Minibinder design against a Bacteroidota NusB/RsmB/TIM44 domain-containing protein

The target is a NusB/RsmB/TIM44 domain-containing protein from Bacteroidota, possibly a single domain of it.

Target sequence: MKTASVSEIKRELGERSPQELKETILRLARFKKENKELLTYALFESVDENAYVESVKQEMNSMFEEINTASYYYIKKSVRKILRHTKTRIRYSLDKQTEVELLLWFCIKLANFKPSIRNSLALENILLKQLQGIRKTMPKLHEDLRYDYEKILKNIKY

Starting binder sequence: MEERIRELIRLLRQLIRRVRRLLSIAEVYLESGNYEQARDYLEDARRTIERAYRVFEELRRLVQ

All structures and binding effects here are computer predictions, not measurements.

The first variant has phenylalanine in place of Val28, a residue on the binder's first helix that packs against the target's Trp105, Ile108 and Asn112. Predicted affinity decreases sharply. No reliable binding pose emerges, probably because the ring is too large for the space valine fills.

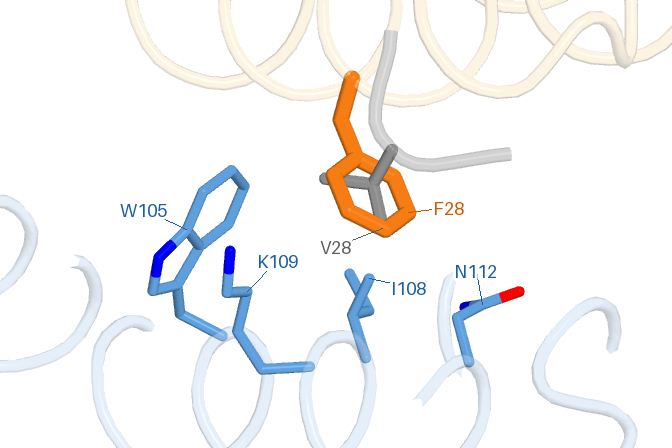
Phenylalanine in place of Val28 near the target's Trp105, Ile108 and Asn112, with the old side chain gray, the new one orange and target residues blue. Here and below, any dashes link polar atoms that lie close in one sampled model; some don't hold up in repeat predictions, and the text doesn't count them.

Serine in place of Val28 puts a small polar group on the same patch. Again predicted affinity drops steeply and the binder's placement is uncertain. Serine likely offers too little nonpolar surface to cover the target's Trp105 and Ile108.

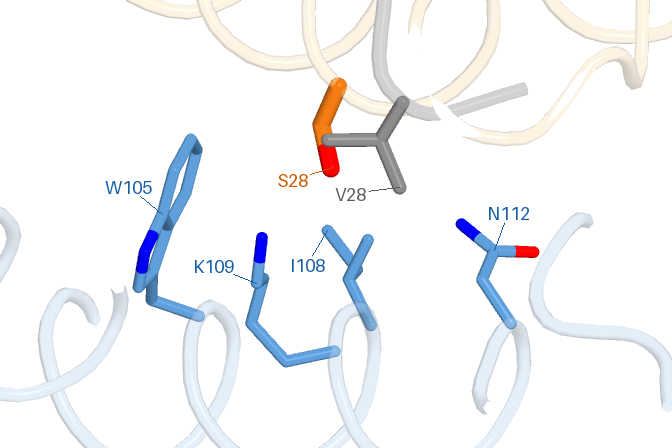
Serine in place of Val28, beside the target's Trp105, Ile108 and Asn112.

Next comes valine in place of Arg21, a first-helix residue that forms a salt bridge with the target's Glu101 and packs on its Tyr149. The result is a large decrease in predicted affinity, with no dependable pose. A short, branched side chain may be unable to reach these residues.

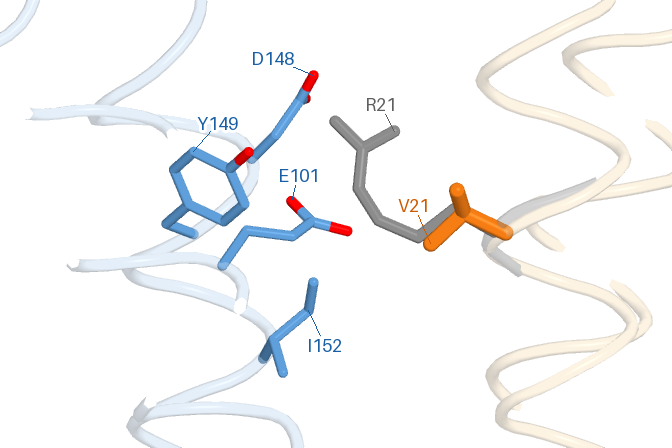
Valine in place of Arg21, laid onto the parent's pose near the target's Glu101 and Tyr149.

On the second helix, Gln37 hydrogen-bonds to the backbone of the target's Asn155. With asparagine in place of Gln37, predicted affinity is about the same. The shorter amide keeps that bond, while the binder's Tyr41 gains one to Asn155 and its Asn34 loses one to the target's Asn112. The starting design remains the parent.

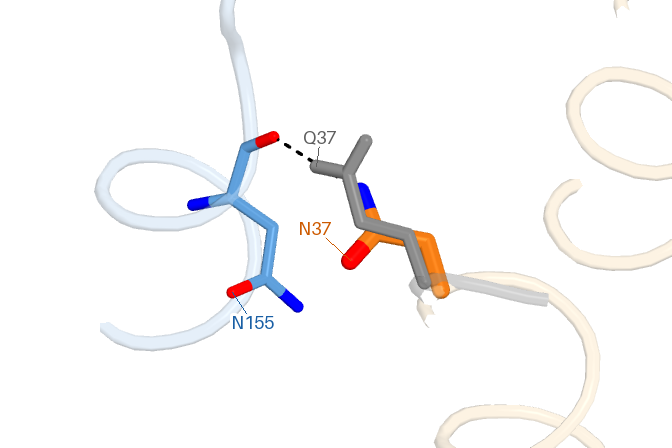
Asparagine in place of Gln37, with the target's Asn155.

Alanine in place of Tyr29 removes a first-helix ring that packs on the target's Asn112 and hydrogen-bonds to its Asn155 backbone. Predicted affinity falls a long way, and no convincing pose is found. The tyrosine seems to anchor this end of the helix through its ring, its hydroxyl or both.

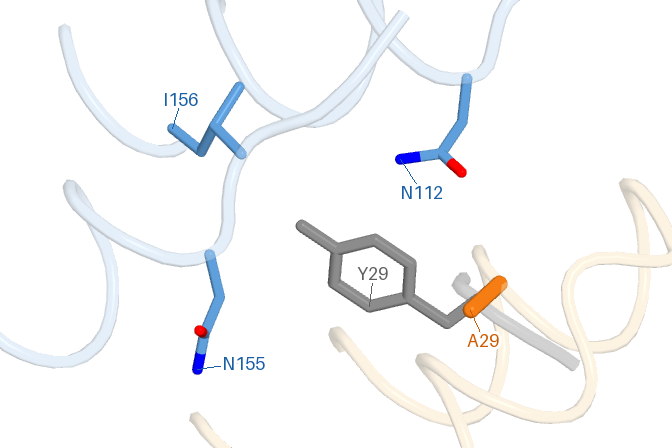
Alanine in place of Tyr29, near the target's Asn112, Asn155 and Ile156.

Alanine in place of Gln37 takes away the amide that bonds to the target's Asn155. This leaves predicted affinity essentially unchanged, and the parent is kept. Alanine makes no lasting contact and the binder's Asn34 again loses its bond, so both interactions appear dispensable.

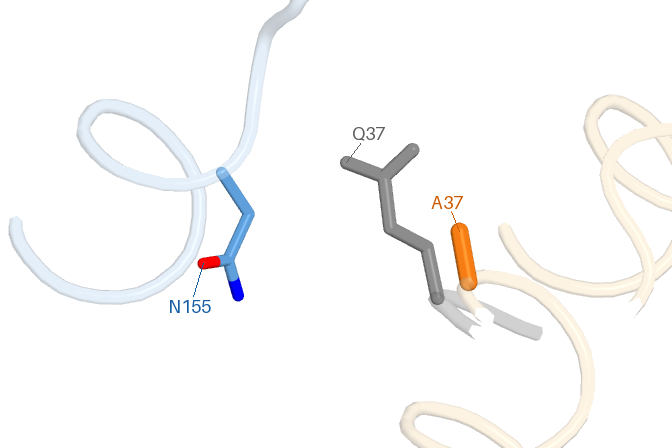
Alanine in place of Gln37, with the target's Asn155.

One variant combines alanine in place of Val28 with phenylalanine in place of Tyr29, altering the pair that covers the target's Trp105, Ile108, Asn112 and Asn155. Predicted affinity decreases greatly, and the pose is unresolved. Either reduced packing or the missing hydroxyl could be responsible.

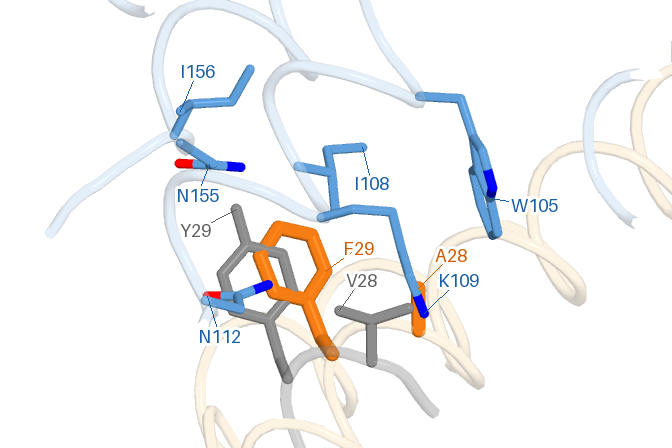
Alanine in place of Val28 and phenylalanine in place of Tyr29, near the target's Trp105, Ile108, Asn112 and Asn155.

Tyrosine in place of Arg18, on the first helix, comes with glutamate in place of Asp44, on the second. The old residues form salt bridges with the target's Asp148 and Lys151, respectively. Predicted affinity decreases. Glu44 keeps its bridge, but Tyr18 only packs on the target's Asp148 and Ile152, and the binder's Tyr29 and Gln37 lose their bonds to Asn155. The lost charge pair is a plausible cause, though neither mutation is tested alone.

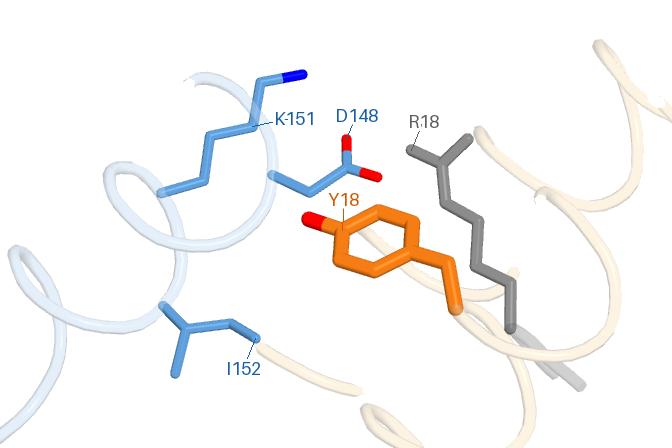
Tyrosine in place of Arg18, among the target's Asp148, Lys151 and Ile152.

The next pair is threonine in place of Ser24 and valine in place of Ile25. In the parent, these first-helix residues rest on the target's Trp105 and on its Ile108 and Ile152, respectively. Predicted affinity is far lower, with no trustworthy pose. Threonine's extra methyl may crowd the tryptophan, or valine may leave a gap beside the isoleucines.

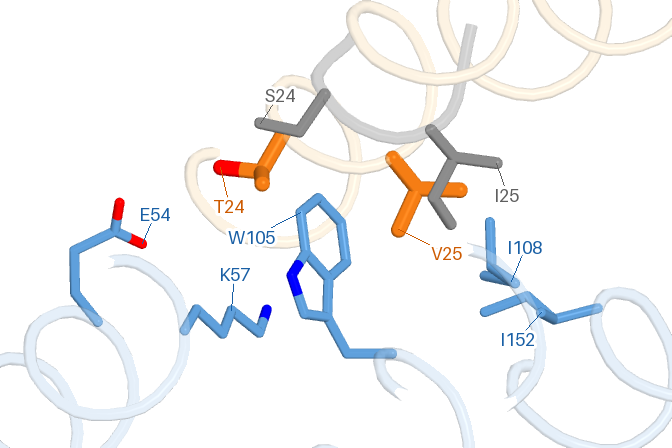
Threonine in place of Ser24 and valine in place of Ile25, near the target's Trp105, Ile108 and Ile152.

Lysine in place of Arg18 and leucine in place of Gln37 change the partners of the target's Asp148 and Asn155. Predicted affinity increases, and this variant becomes the parent. Lys18 keeps the salt bridge and also packs on Asp148, while Leu37 packs on Asn155. The binder's Arg17 gains a bridge to the target's Glu101, its Arg20 reaches Glu54, and its Tyr41 bonds to Asn155. Added packing with the charge preserved may explain the gain, which cannot be assigned to either mutation.

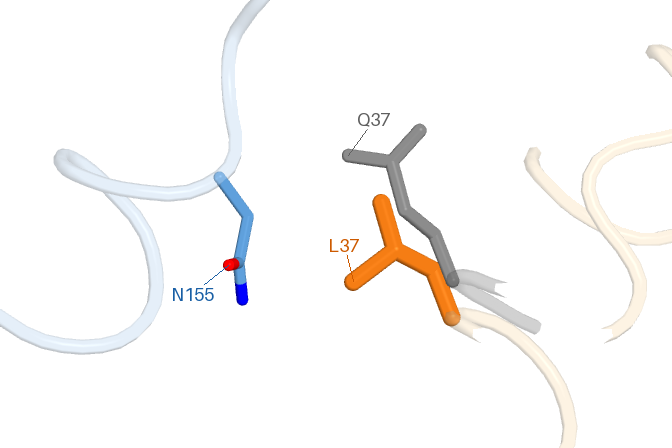
Leucine in place of Gln37, with the target's Asn155.

Methionine in place of Arg20, which touches the target's Glu54, is paired with isoleucine in place of Val28, on the Trp105 patch. Here predicted affinity decreases. Ile28 keeps valine's partners, but Met20 makes no steady contact, and the binder's Arg17 loses its bonds to the target's Asn50 and Glu101. Less positive charge near the glutamates or extra bulk at position 28 could account for it.

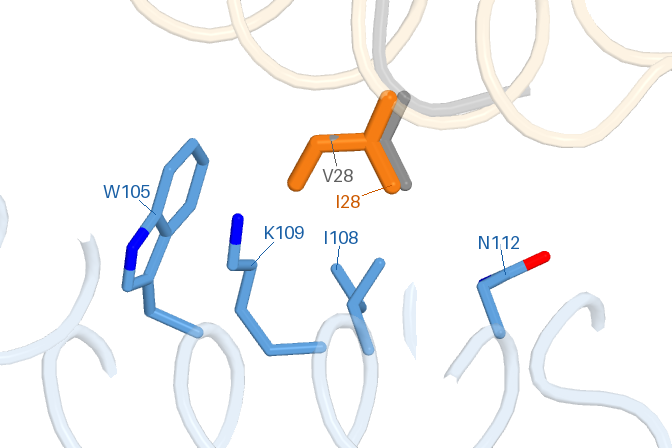
Isoleucine in place of Val28, beside the target's Trp105, Ile108 and Asn112.

In the current parent, Arg21 bridges the target's Glu101 and Asp148 and packs on its Tyr149. Methionine in place of Arg21 increases predicted affinity and is carried forward. Met21 packs on the target's Glu101, Trp105 and Tyr149. The pose shifts, bringing the binder's Leu11 onto the target's His142 and its Gln14 onto Gln97, at the expense of contacts with Asn50 and Glu54. Given the valine result, this site seems to need a long, flexible side chain more than a charge.

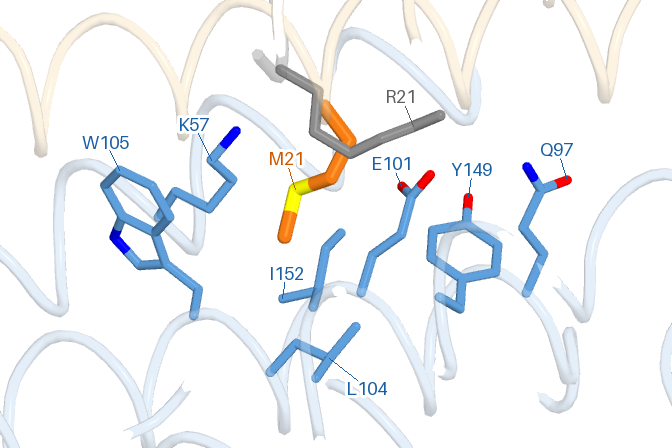
Methionine in place of Arg21, among target residues including Glu101, Trp105 and Tyr149.

Asparagine in place of Leu11 is tried with lysine in place of Arg51. The leucine packs on the target's His142, and the arginine, on the second helix, grazes its Asp144. A decrease in predicted affinity follows. Neither new residue holds a contact, and the binder's Gln14 stops packing on the target's Gln97 and Leu145. Leu11 may help seat this end of the helix, although its effect is not isolated.

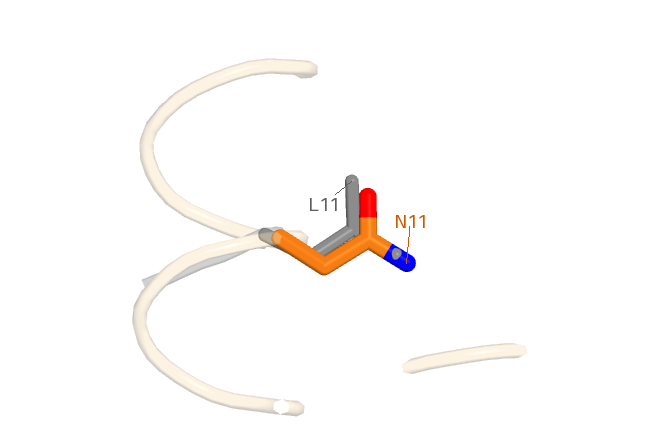
Asparagine in place of Leu11, with the parent laid onto the new pose and no target residue close enough to draw.

Two first-helix mutations come next: isoleucine in place of Arg13, which has no regular target contact, and arginine in place of Leu22, which packs on the target's Asp148 and Ile152. Predicted affinity goes down. Ile13 just brushes the target's Asn50, while Arg22 packs on Ile152 and bonds to the Asp148 backbone without forming a salt bridge. The binder's Leu11 leaves His142, suggesting that the pair unsettles the helix's seating.

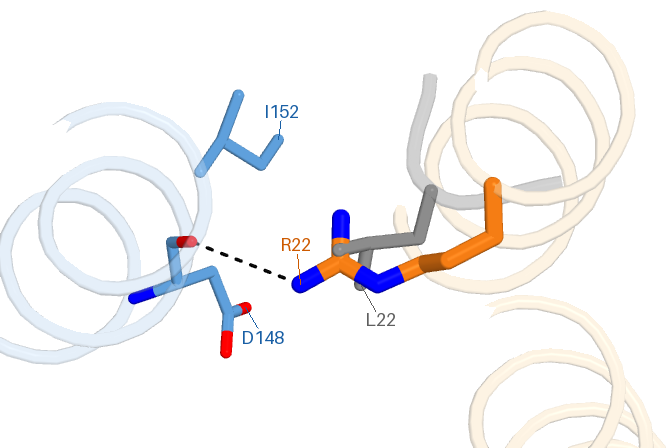
Arginine in place of Leu22, beside the target's Asp148 and Ile152.

Glutamine in place of Asp44 and leucine in place of Arg47 remove two charges from the second helix. Asp44 bridges the target's Lys151 while lying near its like-charged Asp148, and Arg47 has no steady partner in this parent. Predicted affinity decreases by a wide margin. Gln44 merely packs on Lys151 and Leu47 makes no lasting contact. The binder's Asp40 also loses its bridge to Lys151, and its Tyr41 its bond to Asn155. Leaving that lysine unpaired is the likeliest cost, though Leu47 may contribute.

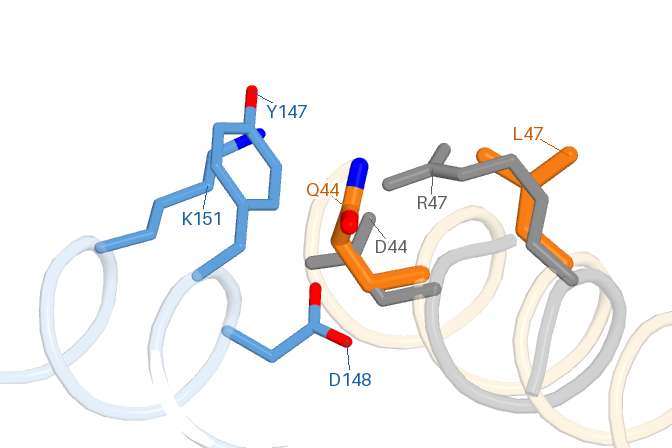
Glutamine in place of Asp44 and leucine in place of Arg47, near the target's Tyr147, Asp148 and Lys151.

Isoleucine in place of Leu22, the residue against the target's Asp148 and Ile152, accompanies leucine in place of Ala52, a second-helix residue with no steady target contact. Predicted affinity increases, and both mutations are kept. Ile22 packs only on Asp148, and Leu52 stays off the interface. Elsewhere, the binder's Arg17, Val28 and Tyr29 regain contacts with the target's Asn50, Ile108 and Asn155, respectively. The mutated residues' own contacts do not explain the gain, which may reflect a small adjustment of the helices.

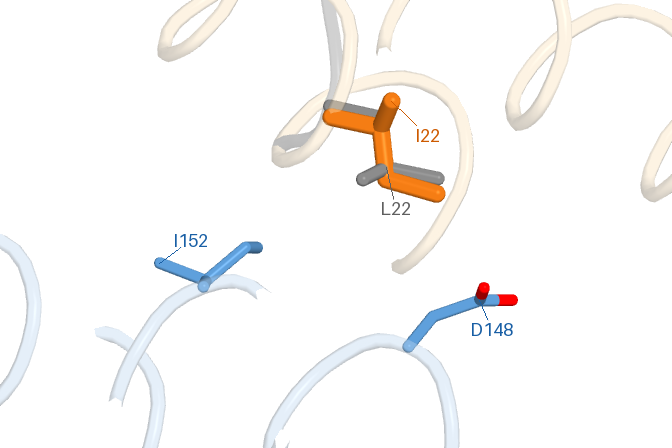
Isoleucine in place of Leu22, beside the target's Asp148 and Ile152.

This last variant is the best overall, with a confidently modelled interface and much higher predicted affinity than the start. It carries the new residues Lys18, Met21, Ile22, Leu37 and Leu52.

Final binder sequence: MEERIRELIRLLRQLIRKVRMILSIAEVYLESGNYELARDYLEDARRTIERLYRVFEELRRLVQ

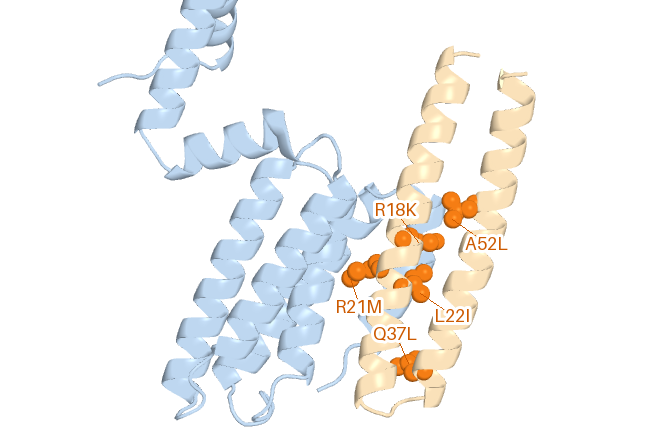
The final complex, with the target pale blue, the binder pale orange and side chains that differ from the start as orange spheres.

The predictions favor a binder whose first helix fits closely over the target's Trp105, Ile108, Tyr149 and Ile152. That means a long, flexible methionine at binder position 21, valine at 28 and tyrosine at 29, with Ser24 and Ile25 retained. On less direct evidence, they also favor nonpolar side chains at 11 and 22.

Around this core, the favored designs match the target's charges: binder Arg17 faces Asp95 and Glu101, Lys18 faces Asp148, and Asp40 and Asp44 face Lys151. Binder position 37 is tolerant, with leucine in the best design, and Tyr41 adds hydrogen bonds nearby. The predictions argue against a much larger or smaller residue at 28, a short one at 21 and loss of the ring at 29. From paired mutations only, they also discourage removing the charges at 18 and 44.